Interviewer: The starting design is an 89-residue minibinder with this sequence: GLKEKKEKAKKLFAKVEDLFEESAKEFEADPGSDDLKLDVILTTKFAKIIQKFIKSEPFTKKDKKSLDKIKNSDKKELASYEKEFQNIL

Its target is a putative phosphoesterase from Nevskiaceae: MLDPTQTLDVALAGESVRLDARRALYWPRRRTLIVADVHLGKDSVFRRAGVAVPSGSTGDDLARLAALLLDHGAERLLVLGDLFHARLVADEPWFADMDRFRRQHASLRIDVVRGNHDRIDGVPAAWQLNWREEPADEPPFVLMHDATAPRSITTGYALGGHLHPVLNLTSTRDRLRLPVFWLRQDHAVLPSFGGFTGGHPIEAVDGDRVIGIAGDRLMALPNRRR

Predicted complex (target, then binder):
């Protein structure tokens, strides 16, 4: 049973969706878990460079995805771009983690909106990934990697990632940087699922809804400025 | 022992999480307050630090600076919980 402080139901373009503090958006009507910017394979890049692997290794990220799929009862995983961190190198050790994930979720449909780092060449066919090009229509939504692109979507509410949105919560004596769901009038930007970079600080305007992720909790910021 | 210390830290973590929830609700109702914003920042950081102890992860210099700020917080519950944490360590 989902902890009510870890999830928040919101309406986007009249469609009910569920935000999750584990950096996912669940779409109940389509039984679909939506994430952005997973960056699988980041630990291999750090390891080859001789840098210690930050928290959130590929195996940990896949375990978090598995928990989310189970908890929400999802039948589809939809990735809004940047599923992979970098160009795939054959026989990387983390391929075994992905092979295991796929076998453990044999009936799961996995759709990926192609991101900047996603190359189809070299992707094992056994992973059964269904590639989509942006914009991809799934009313009332339009699926994008970059929902903030200059040519705004004229049909449907855009869902995307790419920016890795964060909020700086700053007092006179301290500050905290939070990943956020950035919900705007005509598009939403999901936080980075993988979380390997510092992200893009947002500047919210009237009409925006900013839902921050503080530890294991969601925190809605009221719009107090007119 | 270490098991007893970790159990005490888990109970303290629950108290800090409750304080976070209260602080977040107060901040949402008055987002212009610097003091309420600071309370949210410090309770969030404190919860993470307690979790590091429970998981046997090392503290950073930033963690230690945060504990100093928590110790000196004007929110008496937060300062009291920091003292309780030091007694666990």
């Amino acid at each position: 049973m989902l902890d009510p402080t870890q999830t928040l139901d919101v309406a986007l373009a009249g469609e009910s969706v569920r935000l999750d503090a584990r950096r996912a958006l669940y779409w109940p009507r389509r039984r679909t878990l939506i994430v952005a910017d997973v960056h699988l394979g980041k630990d291999s890049v750090f390891r080859r460079a001789g840098v210690a692997v930050p928290s959130g290794s590929t195996g940990d990220d896949l375990a978090r995805l598995a928990a989310l799929l189970l908890d929400h009862g999802a039948e589809r995983l939809l990735v809004l771009g940047d599923l992979f961190h970098a160009r795939l190198v054959a026989d990387e050790p983390w391929f075994a983690d992905m092979d295991r994930f796929r076998r453990q979720h044999a009936s799961l449909r996995i759709d990926v909106v192609r991101g900047n780092h996603d190359r189809i060449d070299g992707v094992p066919a056994a992973w059964q990934l269904n590639w989509r090009e942006e914009p991809a229509d799934e009313p009332p939504f339009v699926l994008m990697h970059d929902a903030t692109a200059p040519r705004s979507i004229t049909t449907g509410y855009a869902l995307g990632g790419h920016l890795h949105p964060v909020l700086n919560l700053t007092s006179t004596r301290d500050r905290l940087r939070l990943p956020v769901f950035w919900l705007r009038q005509d598009h939403a930007v999901l936080p980075s699922f993988g979380g390997f970079t510092g992200g893009h600080p947002i500047e919210a305007v009237d009409g925006d809804r900013v839902i921050g992720i503080a530890g294991d909790r969601l925190m809605a910021l009221p719009n107090r400025r007119r | 022992g270490l098991k007893e210390k970790k159990e005490k830290a888990k109970k303290l973590f629950a108290k800090v999480e409750d304080l976070f929830e209260e602080s977040a609700k107060e901040f949402e109702a008055d987002p212009g307050s610097d003091d309420l914003k600071l309370d949210v920042i410090l309770t969030t950081k404190f919860a993470k630090i307690i979790q590091k102890f429970i998981k046997s992860e090392p503290f950073t210099k930033k963690d230690k600076k945060s504990l100093d700020k928590i110790k000196n917080s004007d929110k008496k519950e937060l300062a009291s919980y920091e003292k309780e944490f030091q007694n666990i360590l």

How does the binder sit?

Designer: All structures and binding effects here are computed, not measured in a laboratory. The site lies within target residues 169 to 225, so lower numbers always mean the binder. Helix 2 lays I41 against the target's L169 and L176, while D34, K37 and K45 make polar contacts from T170 to R175. K69, on helix 3, joins K45 in pairing with D174. Helix 1 covers another stretch, from A214 to P222. This is our first working design.

Interviewer: What does I41L do?

Designer: Predicted affinity is far lower. Leucine meets the same target residues as isoleucine, L169, D174, R175 and L176, so the contacts alone don't explain the loss. Moving the side chain's branch farther from the backbone may spoil the fit.

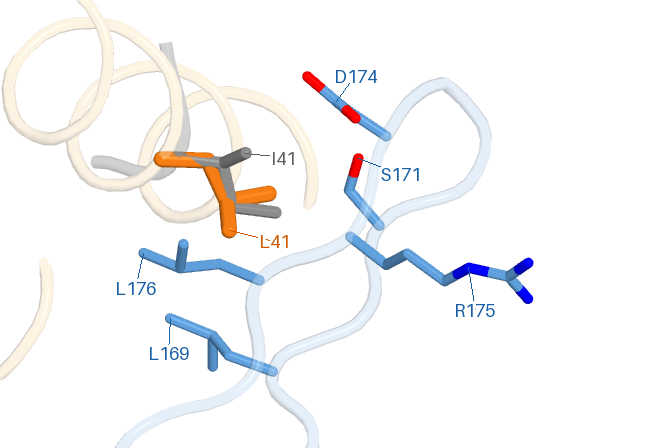
I41L beside target L169, D174, R175 and L176, with the old side chain gray, the new one orange and target residues blue. Here and below, any dashes link polar atoms that lie close in one sampled model; the discussion ignores those that don't recur across predictions.

Interviewer: And L38S+V40F, both on helix 2?

Designer: That variant leaves predicted affinity about the same. Position 38 trades packing on R173 for a hydrogen bond to S171, while the larger phenylalanine at 40 keeps M219 and also reaches L169 and L221. The effects may cancel, or both may be small. Neither swap is kept.

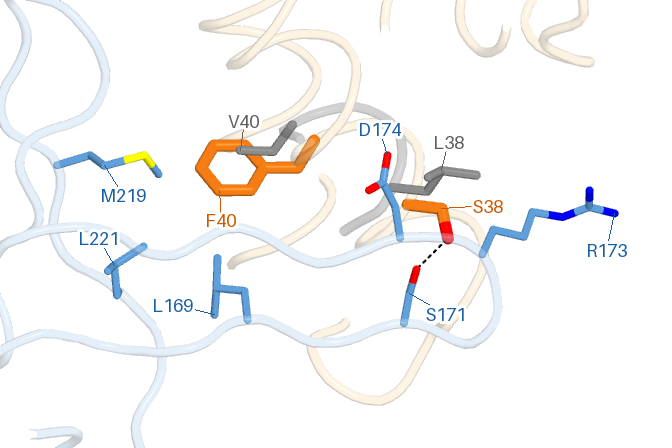
L38S+V40F with target L169, S171, R173, M219 and L221.

Interviewer: How does P31D+K45R fare?

Designer: It has lower predicted affinity. In the binder's loop, aspartate keeps proline's contact with P222 and adds R224. Arginine preserves lysine's salt bridge to D174 and hydrogen bond to the R175 backbone, but leaves L176. K37 also loses T170 and S171. Either swap could be responsible.

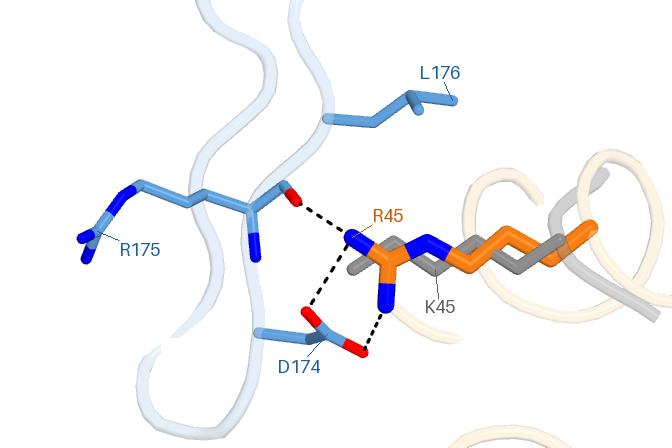
K45R beside target D174, R175 and L176.

Interviewer: What about E28D+K45R?

Designer: Again, predicted affinity is lower. Aspartate is a carbon shorter than glutamate, and this helix 1 position loses its hydrogen bond to the A220 backbone and now only grazes P222. R45 retains lysine's contacts this time, but E21 loses its salt bridge to R217 amid other shifts, so the blame can't be assigned.

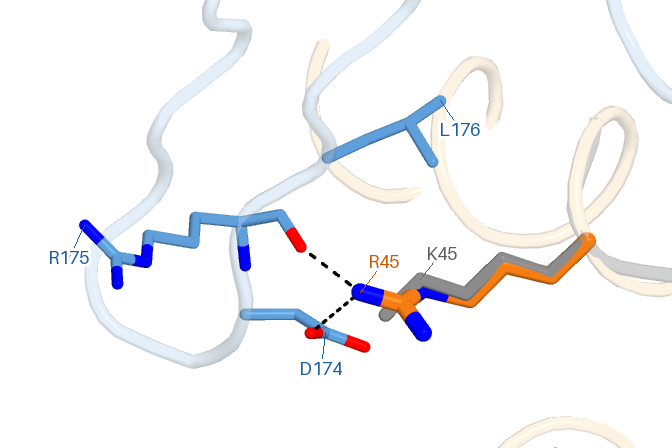
K45R near target D174, R175 and L176, with the old binder laid onto the new pose.

Interviewer: Does T44I change anything?

Designer: Predicted affinity is essentially unchanged. Threonine on helix 2 rests against L176 and A214, whereas isoleucine meets L176, L178 and M219. A nonpolar side chain seems suited to those neighbors, but it brings no clear benefit here, and the working design keeps threonine.

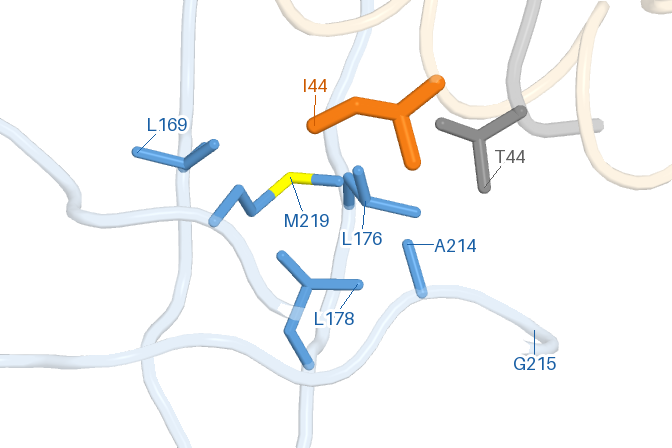
T44I among target L176, L178, A214 and M219.

Interviewer: What happens with P31Y+I41S?

Designer: This variant's predicted affinity is far lower. It has no reliable modelled placement, so its contacts can't be read. Small, polar serine plausibly fails to cover L169 and L176 as isoleucine does, though replacing the loop proline that rests on P222 may also matter.

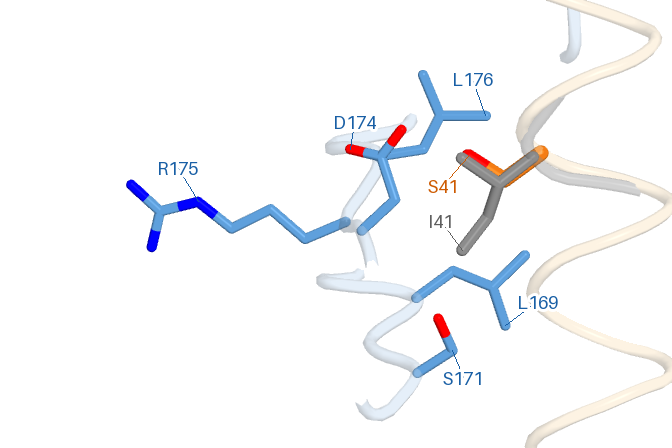
I41S near target L169, D174 and L176, with the variant laid onto the earlier design's pose.

Interviewer: And F20D+L38A?

Designer: The pair gives much lower predicted affinity. F20 on helix 1 lies against A214 and R217; aspartate gains a salt bridge to R217 but gives up A214. Alanine at 38 hardly reaches R173, where leucine packs. The new charge pair apparently can't make up for removing two large hydrophobic side chains.

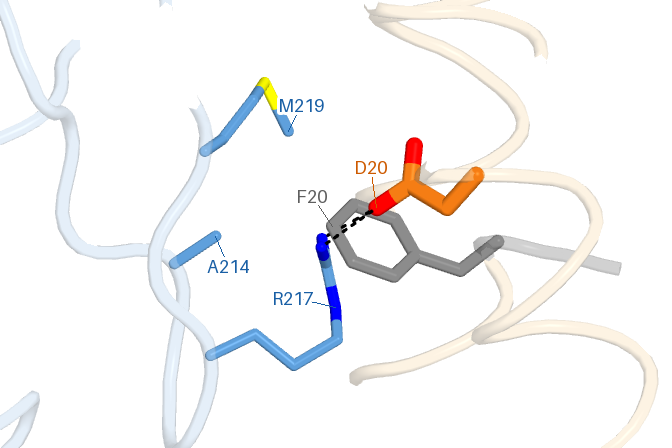
F20D with target A214, R217 and M219.

Interviewer: Where does G32I+D34N land?

Designer: Predicted affinity comes out lower. Loop position 32 has no lasting target contact with either residue. D34 on helix 2 packs against S171 and T172 and hydrogen-bonds to both the backbone and side chain of T172, while asparagine only brushes that loop. A charged carboxylate may be the better acceptor there.

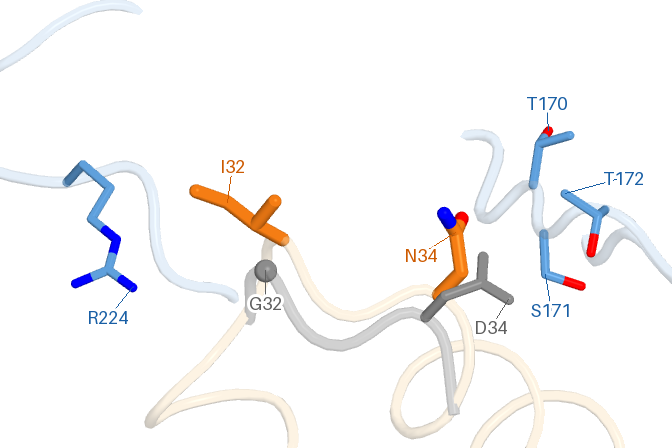
G32I+D34N with target T170, S171, T172 and R224.

Interviewer: Suppose the variant is D34N+K69S.

Designer: It too is lower in predicted affinity. N34 again loses the T172 hydrogen bonds, and short, neutral serine loses lysine's salt bridge to D174 and bond to the R173 backbone. Both D34N variants suggest that gripping this target loop matters, though neither isolates the swap.

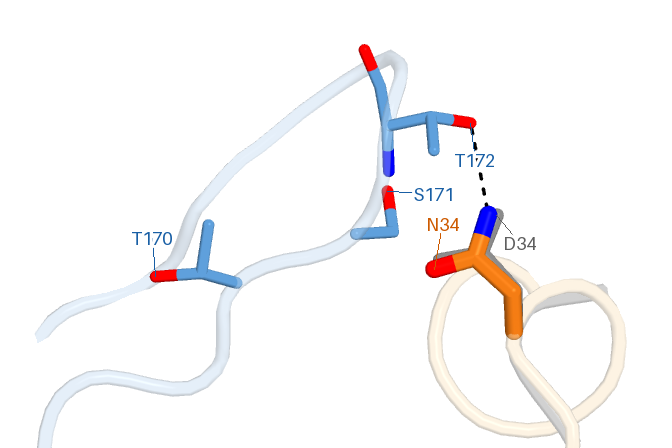
D34N beside target T170, S171 and T172.

Interviewer: What comes of K37L+S80E?

Designer: There is no real change in predicted affinity. Leucine on helix 2 gives up lysine's hydrogen bond to the T170 backbone but still lies against L169, T170 and S171, suggesting that bond is dispensable. Position 80, on helix 4, has no consistent target contact either way. The working design remains the start.

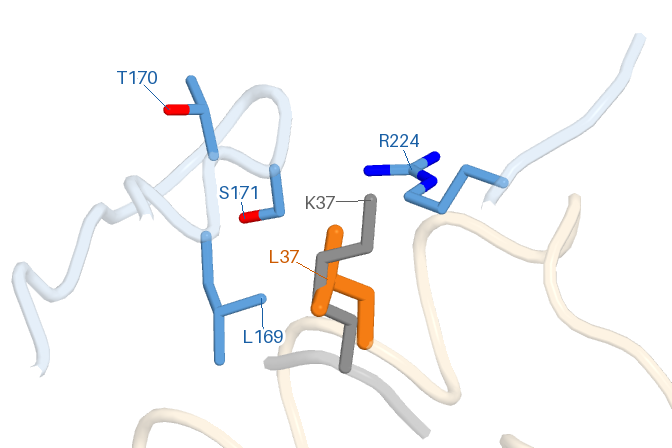
K37L with target L169, T170 and S171.

Interviewer: How about K48I?

Designer: Predicted affinity is higher. Lysine at this helix 2 position has no settled partner, whereas isoleucine packs against A214, which T44 relinquishes. Elsewhere, F20 gains L221, A24 gains P222 and I41 gains T170. The benefit may come from both the hydrophobic contact and a reseating of the binder. K48I enters the working design.

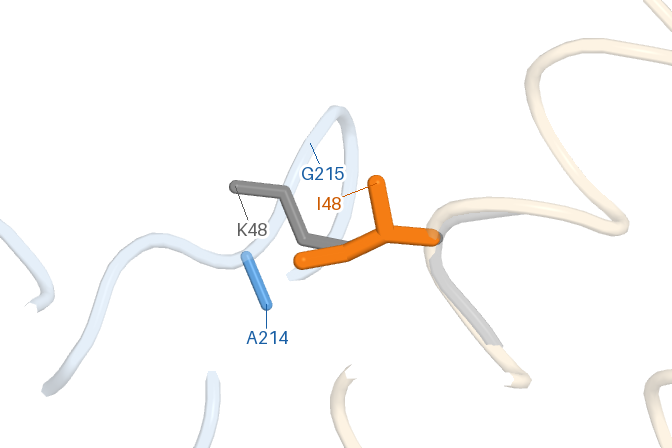
K48I near target A214 and G215, with the old binder laid onto the new pose.

Interviewer: On that background, what does K37L+T44I do?

Designer: Together they give higher predicted affinity, and both are carried forward. L37 loses the T170 hydrogen bond but picks up L169, while I44 adds L178 to threonine's contacts with L176 and M219. E28 also gains a hydrogen bond to the N223 backbone. Both swaps appear in earlier neutral variants, so the extra hydrophobic packing may pay only in combination, or alongside I48.

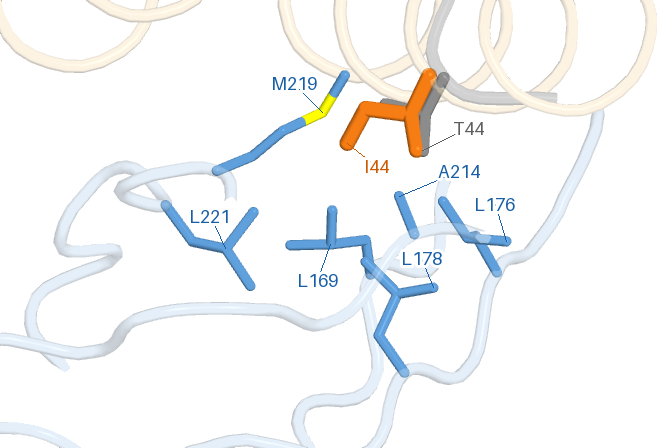
T44I with target L169, L176, L178 and M219.

Interviewer: What is the result for I41E+K69Y?

Designer: Far lower predicted affinity. Glutamate makes hydrogen bonds to T170 and S171, but abandons R175 and L176 and brings a negative charge close to D174. Tyrosine meanwhile removes K69's salt bridge to that same aspartate and its bond to the R173 backbone. Lost packing and charge repulsion probably outweigh the new bonds.

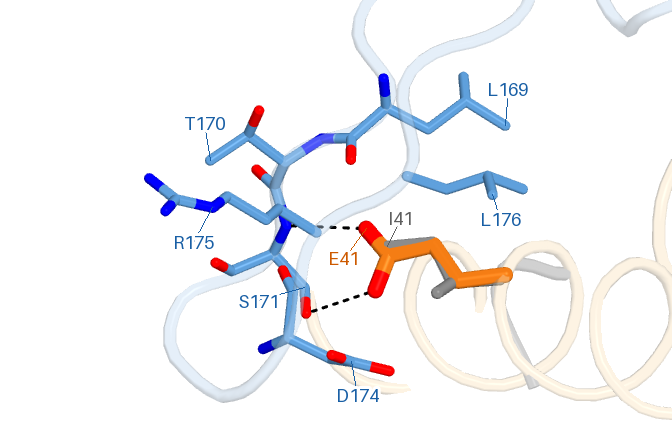
I41E among target L169, T170, S171, D174 and L176.

Interviewer: And the neighboring pair I41V+L42D?

Designer: Here predicted affinity is lower. The smaller valine holds on to L169, D174 and L176 but loses T170 and R175. At 42, a leucine that only skims D174 becomes a like charge beside it. Thinner packing, repulsion or both could account for the drop.

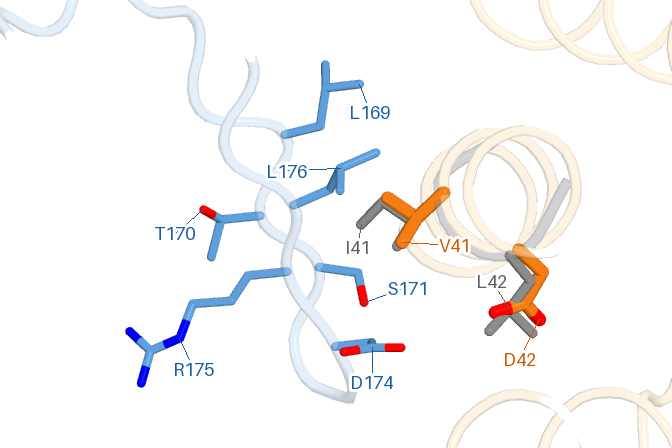
I41V+L42D with target L169, T170, D174, R175 and L176.

Interviewer: How does F13Y+I48K compare?

Designer: Its predicted affinity is lower than the working design's. Either ring at 13, on helix 1, rests on R217, and lysine here touches A214 as isoleucine does, so the contacts reveal little. Since K48I helps on its own, reversing it is the likelier cause, though tyrosine may contribute.

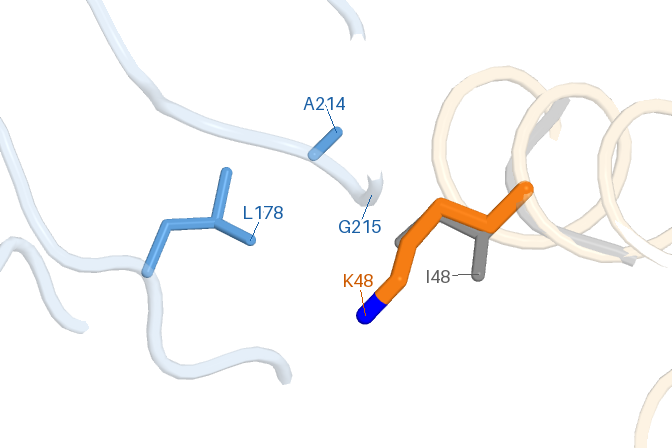
I48K beside target L178, A214 and G215.

Interviewer: What about F13L+I44V?

Designer: This variant has higher predicted affinity and becomes the working design. Leucine maintains phenylalanine's contact with R217, valine keeps L176 and M219 while letting go of L178, and the binder's Q51 gains contact with G215. Smaller hydrophobic side chains may let the helices settle better, but neither swap can be credited alone.

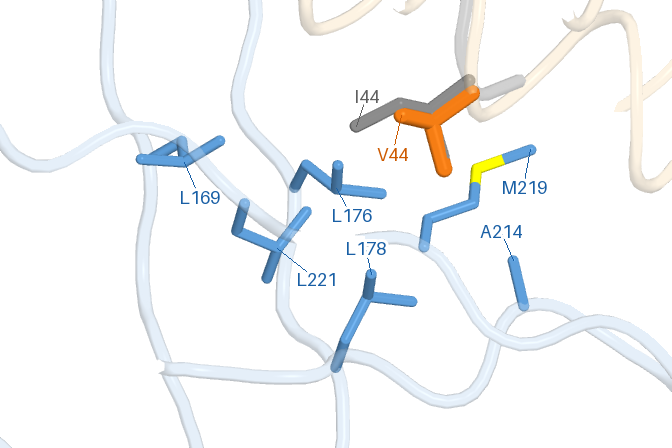
I44V among target L176, L178, A214 and M219.

Interviewer: What follows from F20I+I41T?

Designer: Predicted affinity ends up lower. In the working design, F20 spans M219, A220 and L221, of which isoleucine reaches only M219. Threonine at 41 keeps D174 and R175 but loses L169, T170 and L176, and F27 comes away from R224. Both swaps reduce hydrophobic coverage, a plausible reason for the decline.

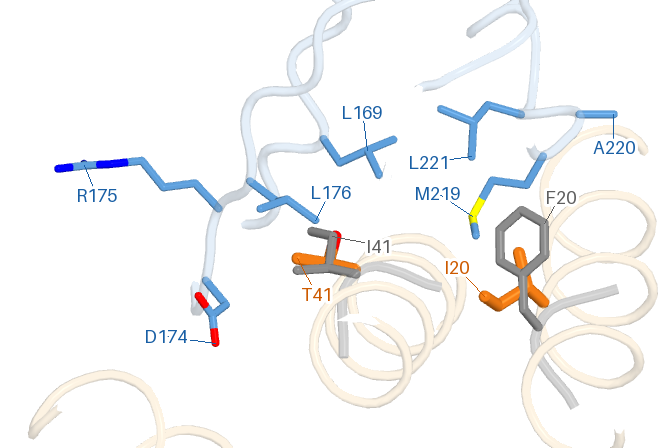
F20I+I41T with target L169, L176, M219, A220 and L221.

Interviewer: And E17I+L37M?

Designer: Predicted affinity holds roughly level, so neither swap is kept. Isoleucine on helix 1 still leans on R217 without glutamate's salt bridge, and Q51 loses its contact with that arginine. Methionine covers L169 and S171 as leucine does. The E17 charge pair therefore looks nonessential, unless methionine offsets its loss.

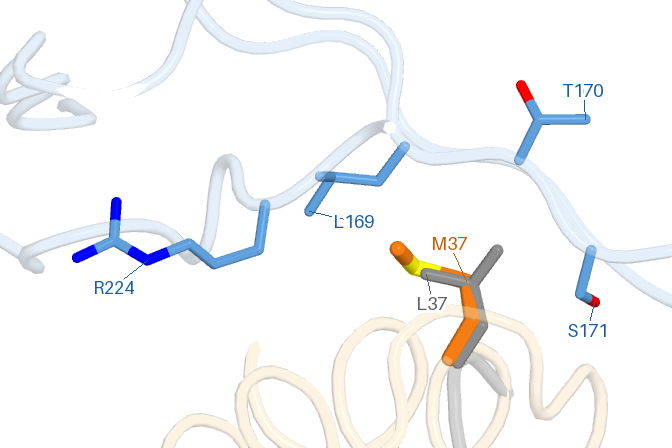
L37M beside target L169, T170 and S171.

Interviewer: Which design is best overall?

Designer: The one carrying F13L+K37L+T44V+K48I relative to the start. Its predicted affinity is far higher than the starting design's, and its interface is modelled with confidence. Its sequence is: GLKEKKEKAKKLLAKVEDLFEESAKEFEADPGSDDLLLDVILTVKFAIIIQKFIKSEPFTKKDKKSLDKIKNSDKKELASYEKEFQNIL

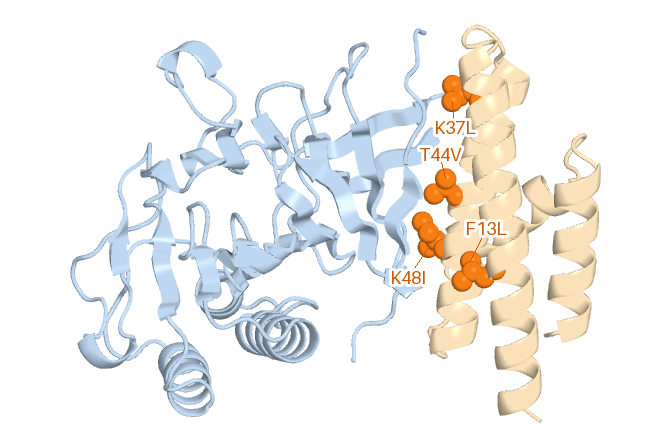
The whole final complex, with the target pale blue, the binder pale orange and the side chains of F13L+K37L+T44V+K48I as orange spheres.

Interviewer: So what does this target want from a binder?

Designer: The predictions favor a hydrophobic face on helix 2, centered on I41 against the target's L169 and L176. Shape appears to matter there: every variant replacing I41 fares worse, even with leucine as the only swap. Around it, they favor leucine or perhaps methionine at 37, valine at 44 against L176 and M219, and isoleucine at 48 on A214. On helix 1, they favor L13 on R217, in combination with V44, and the broad F20 ring across M219 to L221.

The polar contacts that look worth preserving are D34 with T172, K45 and K69 with D174, and E28 with the target's backbone, although that evidence comes from paired swaps. The predictions argue against polar side chains at 41, negative charge beside the target's D174, shrinking F20, and assuming that a similar residue or an added contact will improve the fit.